# Designing a minibinder for a Streptomyces DUF317 protein

A tryptophan sits on one of the target's strands, amid a patch of leucines and valines, with a helix and the start of the chain nearby. This is the site that our 91-residue minibinder covers on a DUF317 domain-containing protein from Streptomyces.

Target sequence: MPRVILSSPDQRALLRLEPDPDGQWWTFHHAHQPDRPAWYASFGARTPVELIAAFTDTLTSPAADPADDWDPLEPLRTSGWSPAYSHDRLASADGTIRVEVNETTGCWWVGAALDRTGPPLWQARFGEHTPPHLITAFTTALTDPSPVLRTATVVTSPPGTRISSPSRGGKSPPRRSPPPWKNASTPSPPAAPARR

Starting binder: MEPEIMLSSIPFRPASPISGTFTARIERDPDDPNSFTAYFPGFKDEKEWRLGIAAARAISVLEEEGLLPPLADDSDELTITFDDGKVRVRR

A model of the two together, with the target as the first chain:
């Protein structure tokens, strides 16, 4: 229910975090550039912020390589994701995550679900002309087996009393079985992005 | 006397450390005390832009966990501090 609206310094990028009828609470719009039409990306409300971080950290990194020849599917193939009916659709080994590209429109879709036939828990969408290195950062993060630990401590200040937060900051109420990178145990370095 | 929330092990990539304090202006929804809009005054450079994006991610995590504190009656600001892999939020 909080809404966050951010404009880039050059006013060409707009990030919004707000409730949306389509459930895509994260929306990112980038104005056209001399060599790239305007593009957009969106993420569902339940999208793990680590995946969003891979996208946004790459977008704002001066060290990023924005070449157009990145293959967003390559990290997935290297990690053992299998085709699902066509070479443009890959699924994770347990079938809970699918990545699709529509070659006609140039649009990308990523969906995560508890089972193959259920509605997605979250979706990521990359519109036409989205820079491939940004999509590749997202797909590379999908393959990272590193667990993520969230620990929250709430400090309320009654006199003479220190109240620790619920010990469940990194162990929230039962979540549907997310991919391995959601397990809170041991961090690992992210995988290097694939290039073509 | 505002509650202070610390997030440990914020889900940031290790190669992109973030440190600093971020303050946003708040517009409250008069019909929903748990709803507000955080407005950022404009960023001077990409470094501030990255910090603002990290603040949005922290807000999202706190909302998902049910840990976002109520707004103080006399405050129109939200302050988020990133320090040593921790995030502090004060309203």
């Amino acid at each position: 229910m909080p809404r966050v609206i951010l404009s880039s310094p050059d006013q060409r990028a707009l990030l919004r975090l707000e409730p949306d009828p389509d459930g895509q609470w994260w929306t990112f719009h980038h104005a056209h550039q001399p060599d790239r039409p305007a593009w957009y990306a969106s993420f569902g409300a339940r999208t793990p912020v680590e995946l969003i971080a891979a996208f946004t950290d790459t977008l704002t990194s001066p060290a990023a390589d924005p070449a157009d020849d990145w293959d967003p599917l390559e990290p997935l193939r290297t990690s053992g994701w299998s085709p699902a009916y066509s070479h443009d659709r890959l699924a994770s080994a347990d079938g809970t995550i699918r990545v699709e590209v529509n070659e006609t429109t140039g649009c990308w879709w990523v969906g995560a679900a508890l089972d193959r036939t259920g509605p997605p828990l979250w979706q990521a969408r990359f519109g036409e002309h989205t820079p491939p290195h940004l999509i590749t950062a997202f797909t590379t993060a999908l393959t990272d087996p590193s667990p993520v630990l969230r620990t929250a401590t709430v400090v309320t200040s009654p006199p003479g009393t220190r109240i620790s937060s619920p010990s469940r900051g990194g162990k929230s109420p039962p979540r549907r079985s997310p991919p391995p990178w959601k397990n809170a145990s041991t961090p690992s370095p992210p995988a290097a992005p694939a290039r073509r | 006397m505002e509650p202070e929330i610390m997030l440990s092990s914020i889900p940031f990539r290790p190669a992109s450390p973030i440190s600093g304090t971020f303050t946003a202006r708040i517009e409250r929804d008069p019909d929903d005390p748990n709803s507000f809009t955080a407005y950022f005054p404009g960023f001077k450079d990409e470094k501030e832009w990255r910090l603002g994006i990290a603040a949005a991610r922290a807000i999202s995590v706190l909302e998902e966990e049910g840990l976002l504190p109520p707004l103080a009656d006399d405050s129109d600001e939200l302050t988020i501090t990133f320090d040593d892999g921790k995030v502090r939020v004060r309203r």

The binder's first helix lies against that tryptophan, target W26. Its third strand pairs with target R3 and I5, and its first strand runs along target T151 to V155.

All structures and outcomes here are model predictions, untested at the bench. Each design is compared with the template, the best binder up to that point.

## 1. L78P

Problem: What does L78P do in the binder's fourth strand?

Solution: It ranks far lower. Neither side chain holds a contact with the target, so the cause probably lies within the binder: proline lacks the backbone NH that strands use to pair. New contacts elsewhere, including binder I53 against target L6, do not compensate.

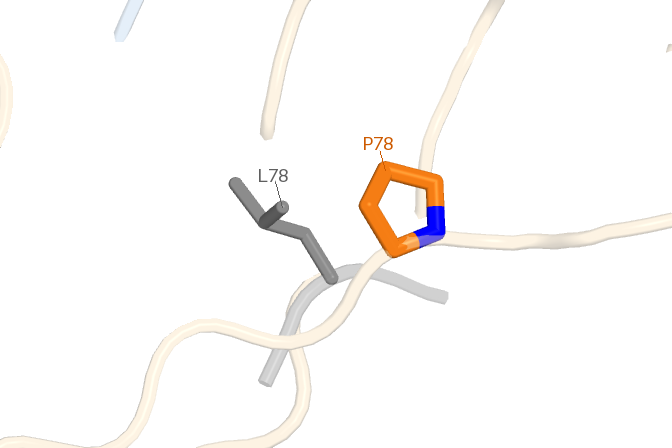
L78P has no target residue close enough to draw; close-ups show old side chains in gray, new ones in orange and target residues in blue. Dashes in these pictures mark polar contacts in a single prediction; the text follows the consensus of the predictions, so the two can differ.

## 2. S35R, L78P, F82L

Problem: What if L78P is joined by F82L in the same strand and S35R in a loop?

Solution: The predicted loss is again large. Binder S35 had hydrogen-bonded to the backbone of target M1, but this design cannot be placed reliably enough to read its contacts. The proline is the likeliest cause, given design 1.

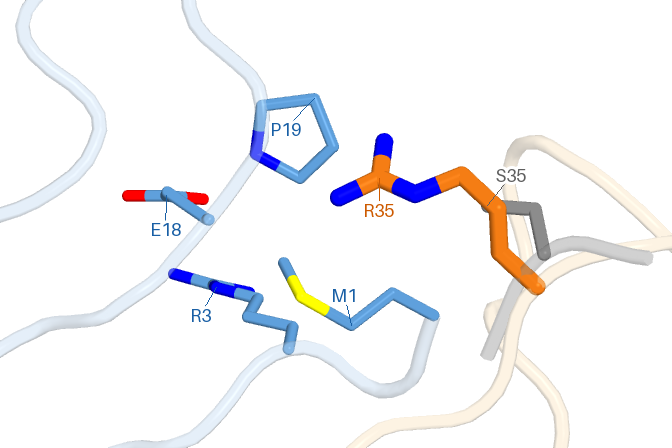
S35R with target M1, R3, E18 and P19.

## 3. E64R

Problem: How does reversing a charge on the first helix, E64R, fare?

Solution: The ranking hardly moves, and the template stays. Binder E64 has no lasting target contact, while the arginine lands near target R46 and R150 in a shifted pose. Like charges should repel, though solvent may soften the effect here.

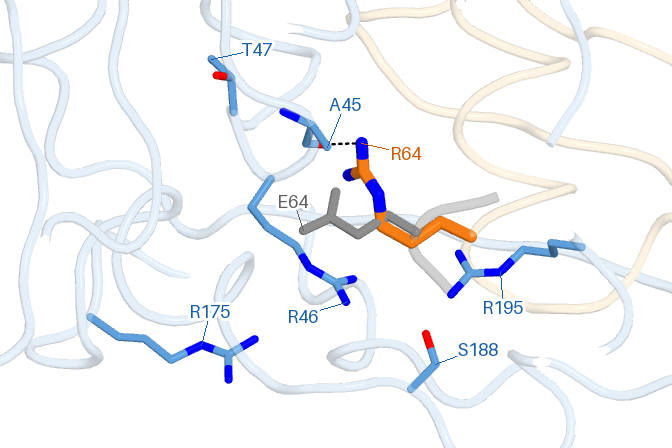
E64R with target A45, R46, T47 and R175.

## 4. S8E

Problem: What follows from S8E in the binder's first strand?

Solution: It is predicted to be tolerated, but is not kept. The serine's backbone bond to target T151 gives way to a faint touch on target T153 as the pose shifts. A new salt bridge from binder R50 to target D57 may offset the loss.

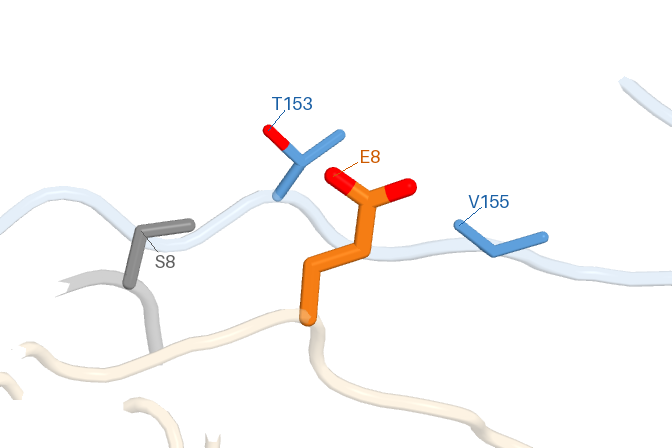
S8E with target T153 and V155, the old binder overlaid on the new pose.

## 5. F36Y

Problem: Does adding a hydroxyl in the third strand, F36Y, matter?

Solution: The design ranks level with the template, which stays. Both rings rest on target P2, and both residues make a backbone bond to target R3, so the hydroxyl seems to add little.

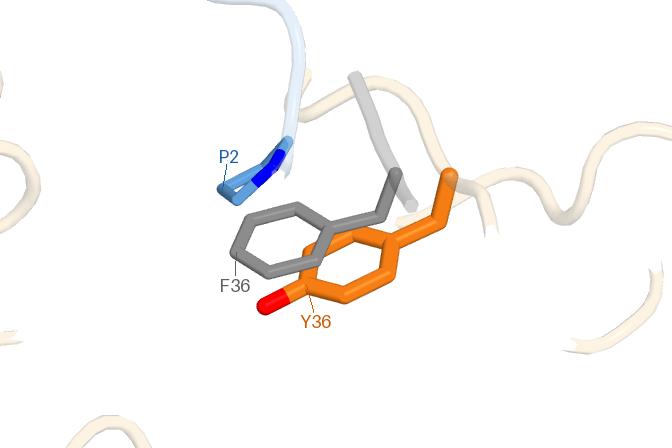
F36Y with target P2.

## 6. E46D, A56G, L68Y

Problem: What comes of E46D and A56G in the first helix, with L68Y in a loop?

Solution: Together they are predicted to be neutral and are set aside. Binder position 46 only grazes target P9 and T60 either way. Glycine gives up most of the alanine's packing on target V4 and W26, while the larger tyrosine covers target M1 as well as P2. The pose shifts, and gains may be cancelling losses.

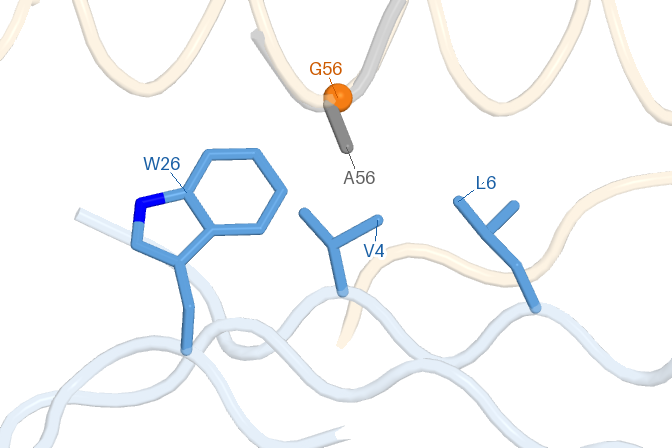
A56G with target V4, L6 and W26.

## 7. S35R, D76L, T79V

Problem: How does S35R fare alongside D76L and T79V in the fourth strand?

Solution: This design ranks higher and becomes the template. The contacts do not explain why. Binder R35 trades serine's hydrogen bond to target M1 for a spot near the like-charged target R3, and binder positions 76 and 79 stay off the interface. Leucine and valine may suit a strand better than the residues they replace, but no change is tested alone.

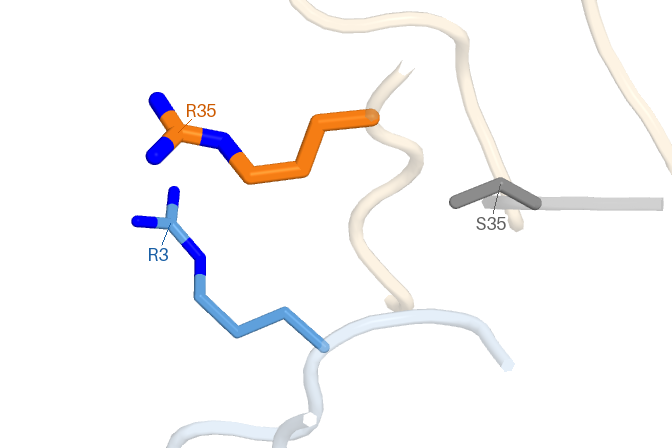
S35R with target R3, the old binder overlaid on the new pose.

## 8. I26V, I59M, E63L

Problem: What happens with I26V in the second strand, plus I59M and E63L in the first helix?

Solution: The set ranks worse and is dropped. Binder position 26 still meets target P2, position 63 still meets target M1, and the methionine adds target V4 to the isoleucine's contact with P2. These contacts offer no clear reason for the decline.

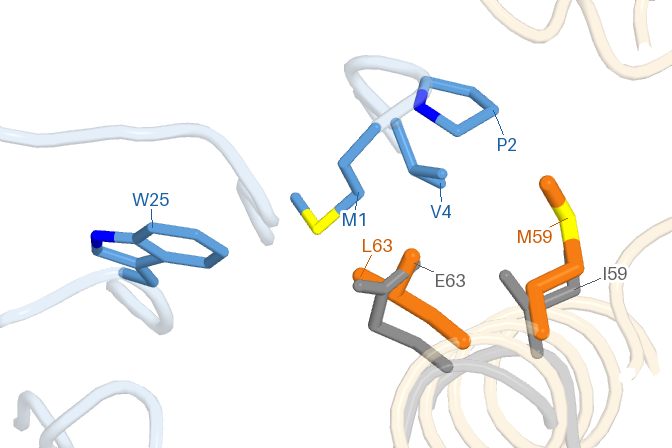
E63L and I59M with target M1, P2, V4 and W25.

## 9. E63D

Problem: What about shortening that helix glutamate, E63D?

Solution: Neither a gain nor a loss is predicted, so the glutamate stays. Both acids lie against target M1, suggesting that this contact needs no precise length.

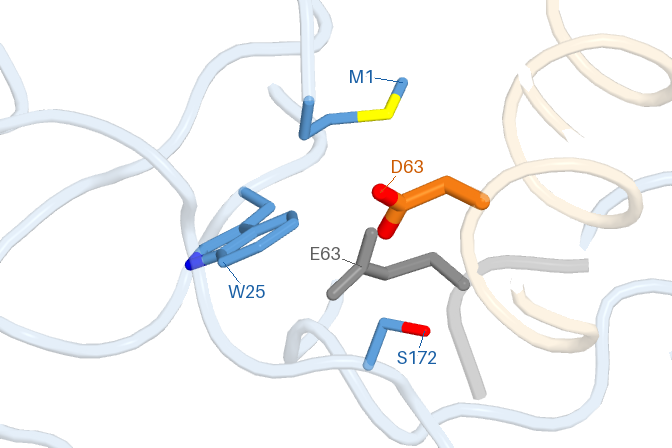
E63D with target M1, W25 and S172.

## 10. D45S

Problem: What does D45S do in the loop before the first helix?

Solution: It is predicted to be advantageous and joins the template. Both residues merely brush target P9, and the differences appear elsewhere. Binder A38 gains a backbone bond to target I5, and binder R35 and T37 settle against target R3, although binder F40 and W49 lose some packing. A small, neutral residue here may let the third strand line up better.

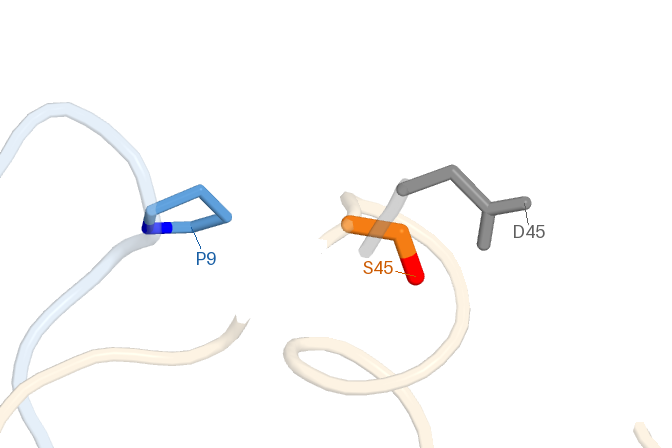
D45S with target P9.

## 11. F36E, T37I, L71Y

Problem: How do F36E and T37I in the third strand combine with L71Y in a loop?

Solution: The result ranks far worse and is discarded. Binder E36 keeps the backbone bond to target R3, but I37 loses threonine's hydrogen bond to R3 and its packing on target I5. Binder Y71 leaves target P2, where the leucine had rested. Binder A38 and F40 also lose their backbone bonds to target I5, so weakened strand pairing is a plausible cause.

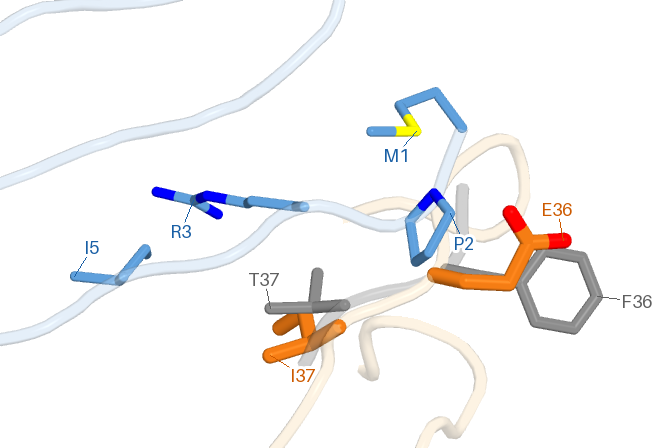
F36E and T37I with target M1, P2, R3 and I5.

## 12. L7K, T37E, Y39F

Problem: What is the effect of L7K in the first strand, with T37E and Y39F in the third?

Solution: They bring a predicted loss, and the template holds. Binder E37 forms a salt bridge with target R3, but gives up threonine's packing on target I5, which F39 also leaves. Binder K7 abandons the leucine's contact with target A152. In the shifted pose, the first strand loses its backbone bonds to target T151, T153 and V155, which probably outweighs the new charge pair.

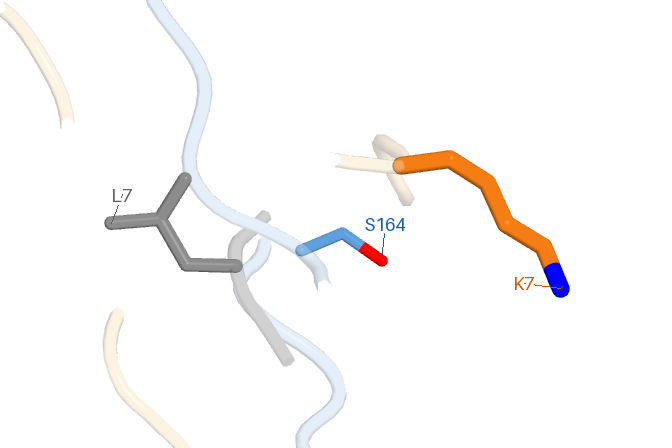
L7K with target S164, the old binder overlaid on the new pose.

## 13. I26L, F40Y, S60K

Problem: What do I26L and F40Y, both in strands, do together with S60K in the first helix?

Solution: The design ranks better, and all three changes enter the template. Binder L26 stays on target P2, and Y40 keeps the backbone bonds to target I5 and S7 and the packing on target L6.

The visible difference is at binder position 60. Serine contacts only target W26, whereas lysine also stretches across target M1, L17, W25, A45 and V49 and hydrogen-bonds to the backbone of A45. A long hydrocarbon stem with a polar tip suits such a surface, although this design cannot assign the credit.

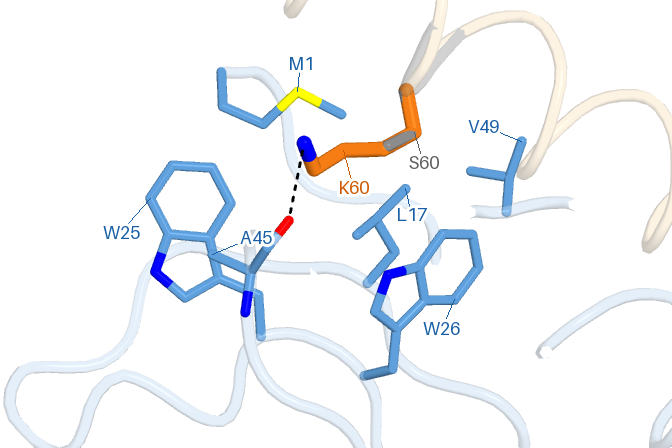
S60K with target M1, L17, W25, W26, A45 and V49, the old binder overlaid on the new pose.

## 14. Y40F, I59L, G66D

Problem: What if Y40F restores the phenylalanine, along with I59L in the first helix and G66D in a loop?

Solution: The combination is predicted to be very damaging and is not kept. Binder F40 packs against target V4 and L6 but loses the backbone bonds to target I5 and S7, and binder A38 loses its bond to I5. Binder position 59 remains marginal, and 66 stays away from the target.

An earlier template makes those bonds with phenylalanine, so the missing hydroxyl is not a sufficient explanation. Replacing the flexible loop glycine may contribute.

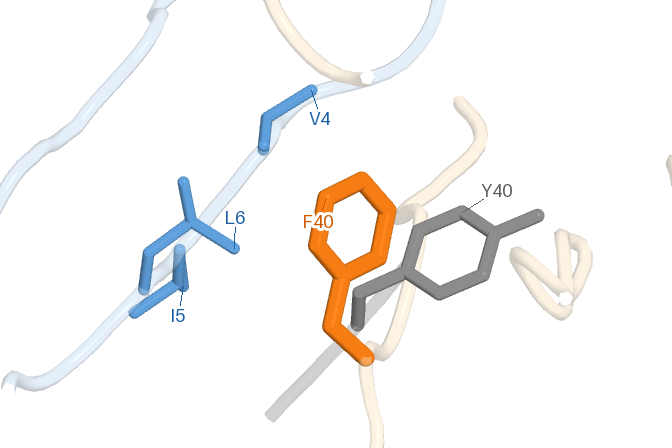
Y40F with target V4, I5 and L6.

## 15. L7I

Problem: How does the first strand respond to L7I?

Solution: It ranks about the same, so the leucine stays. Isoleucine gives up the contact with target A152 and only skims target R150 and T151, suggesting that this side-chain contact is dispensable.

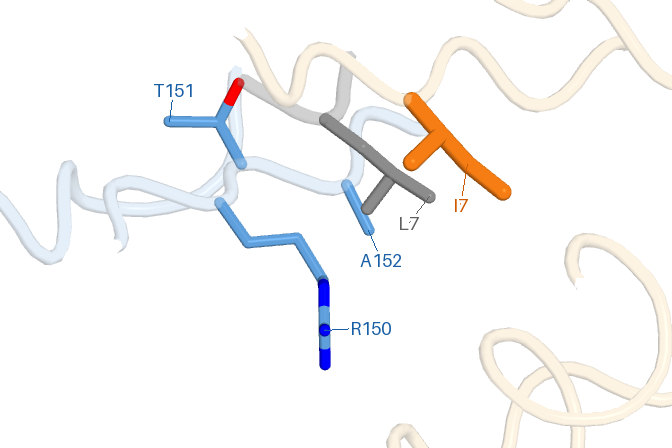
L7I with target R150, T151 and A152.

## 16. K60I

Problem: What does a branched, hydrophobic side chain do in the first helix, as in K60I?

Solution: A large loss is predicted, and the lysine stays. Isoleucine still reaches target M1, L17, W26 and V49, but misses W25 and A45 and cannot make the side-chain hydrogen bond to A45. Binder D29 also loses its salt bridge to target R3. This lone change shows that the lysine matters in this template, probably through its reach and polar tip.

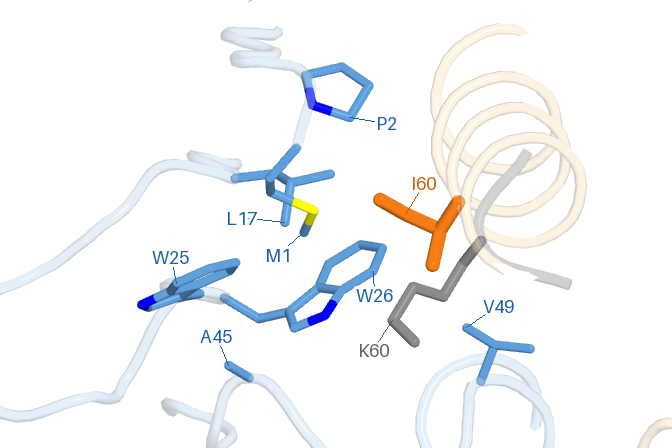
K60I with target M1, P2, L17, W25, W26, A45 and V49.

## 17. K44R

Problem: Does swapping one positive loop residue for another, K44R, make a difference?

Solution: It is predicted to be tolerated without benefit, and is not adopted. The lysine has no persistent target contact, and the arginine just grazes target P9.

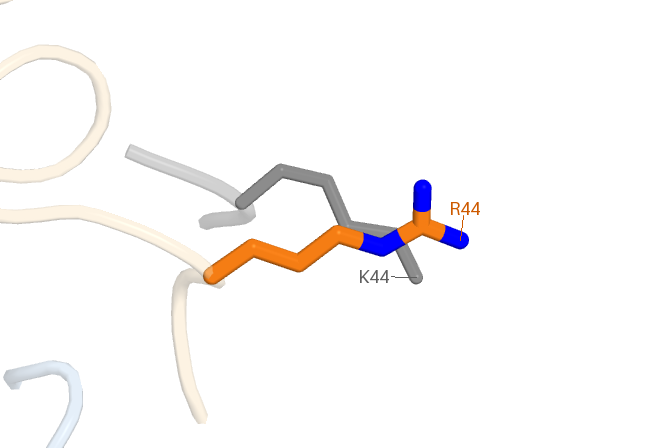
K44R, with no target residue close enough to draw.

## What this target wants

The best binder is design 13, carrying I26L, S35R, F40Y, D45S, S60K, D76L and T79V. It ranks far higher than the starting binder, and its interface is predicted with confidence.

Final sequence: MEPEIMLSSIPFRPASPISGTFTARLERDPDDPNRFTAYYPGFKSEKEWRLGIAAARAIKVLEEEGLLPPLADDSLELVITFDDGKVRVRR

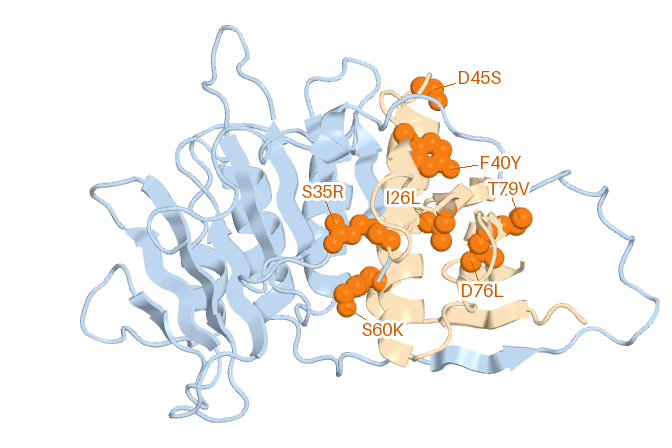
The final complex, with the target in pale blue, the binder in pale orange and side chains that differ from the start as orange spheres.

The predictions favor backbone pairing on two fronts. Binder F36, A38, Y40 and F43 bond to target R3, I5 and S7, while binder E4, M6 and S8 bond to target V155, T153 and T151. Binder T37 and Y39 cover target I5, and an aromatic ring at binder position 40 rests on target L6.

On the helix, the favored residue at binder position 60 is lysine, long enough to cross target W25 and W26 and bond to the backbone of A45. The bulky binder W49 and I53 supply hydrophobic packing around target L6 and L15, and binder R57 lies on target W26 while pairing with target D57, though these three are never varied. Just before the helix, serine is preferred to aspartate at binder position 45.

The predictions argue against proline at binder position 78, isoleucine at 60, and combinations that loosen either strand pairing, even when they add a salt bridge.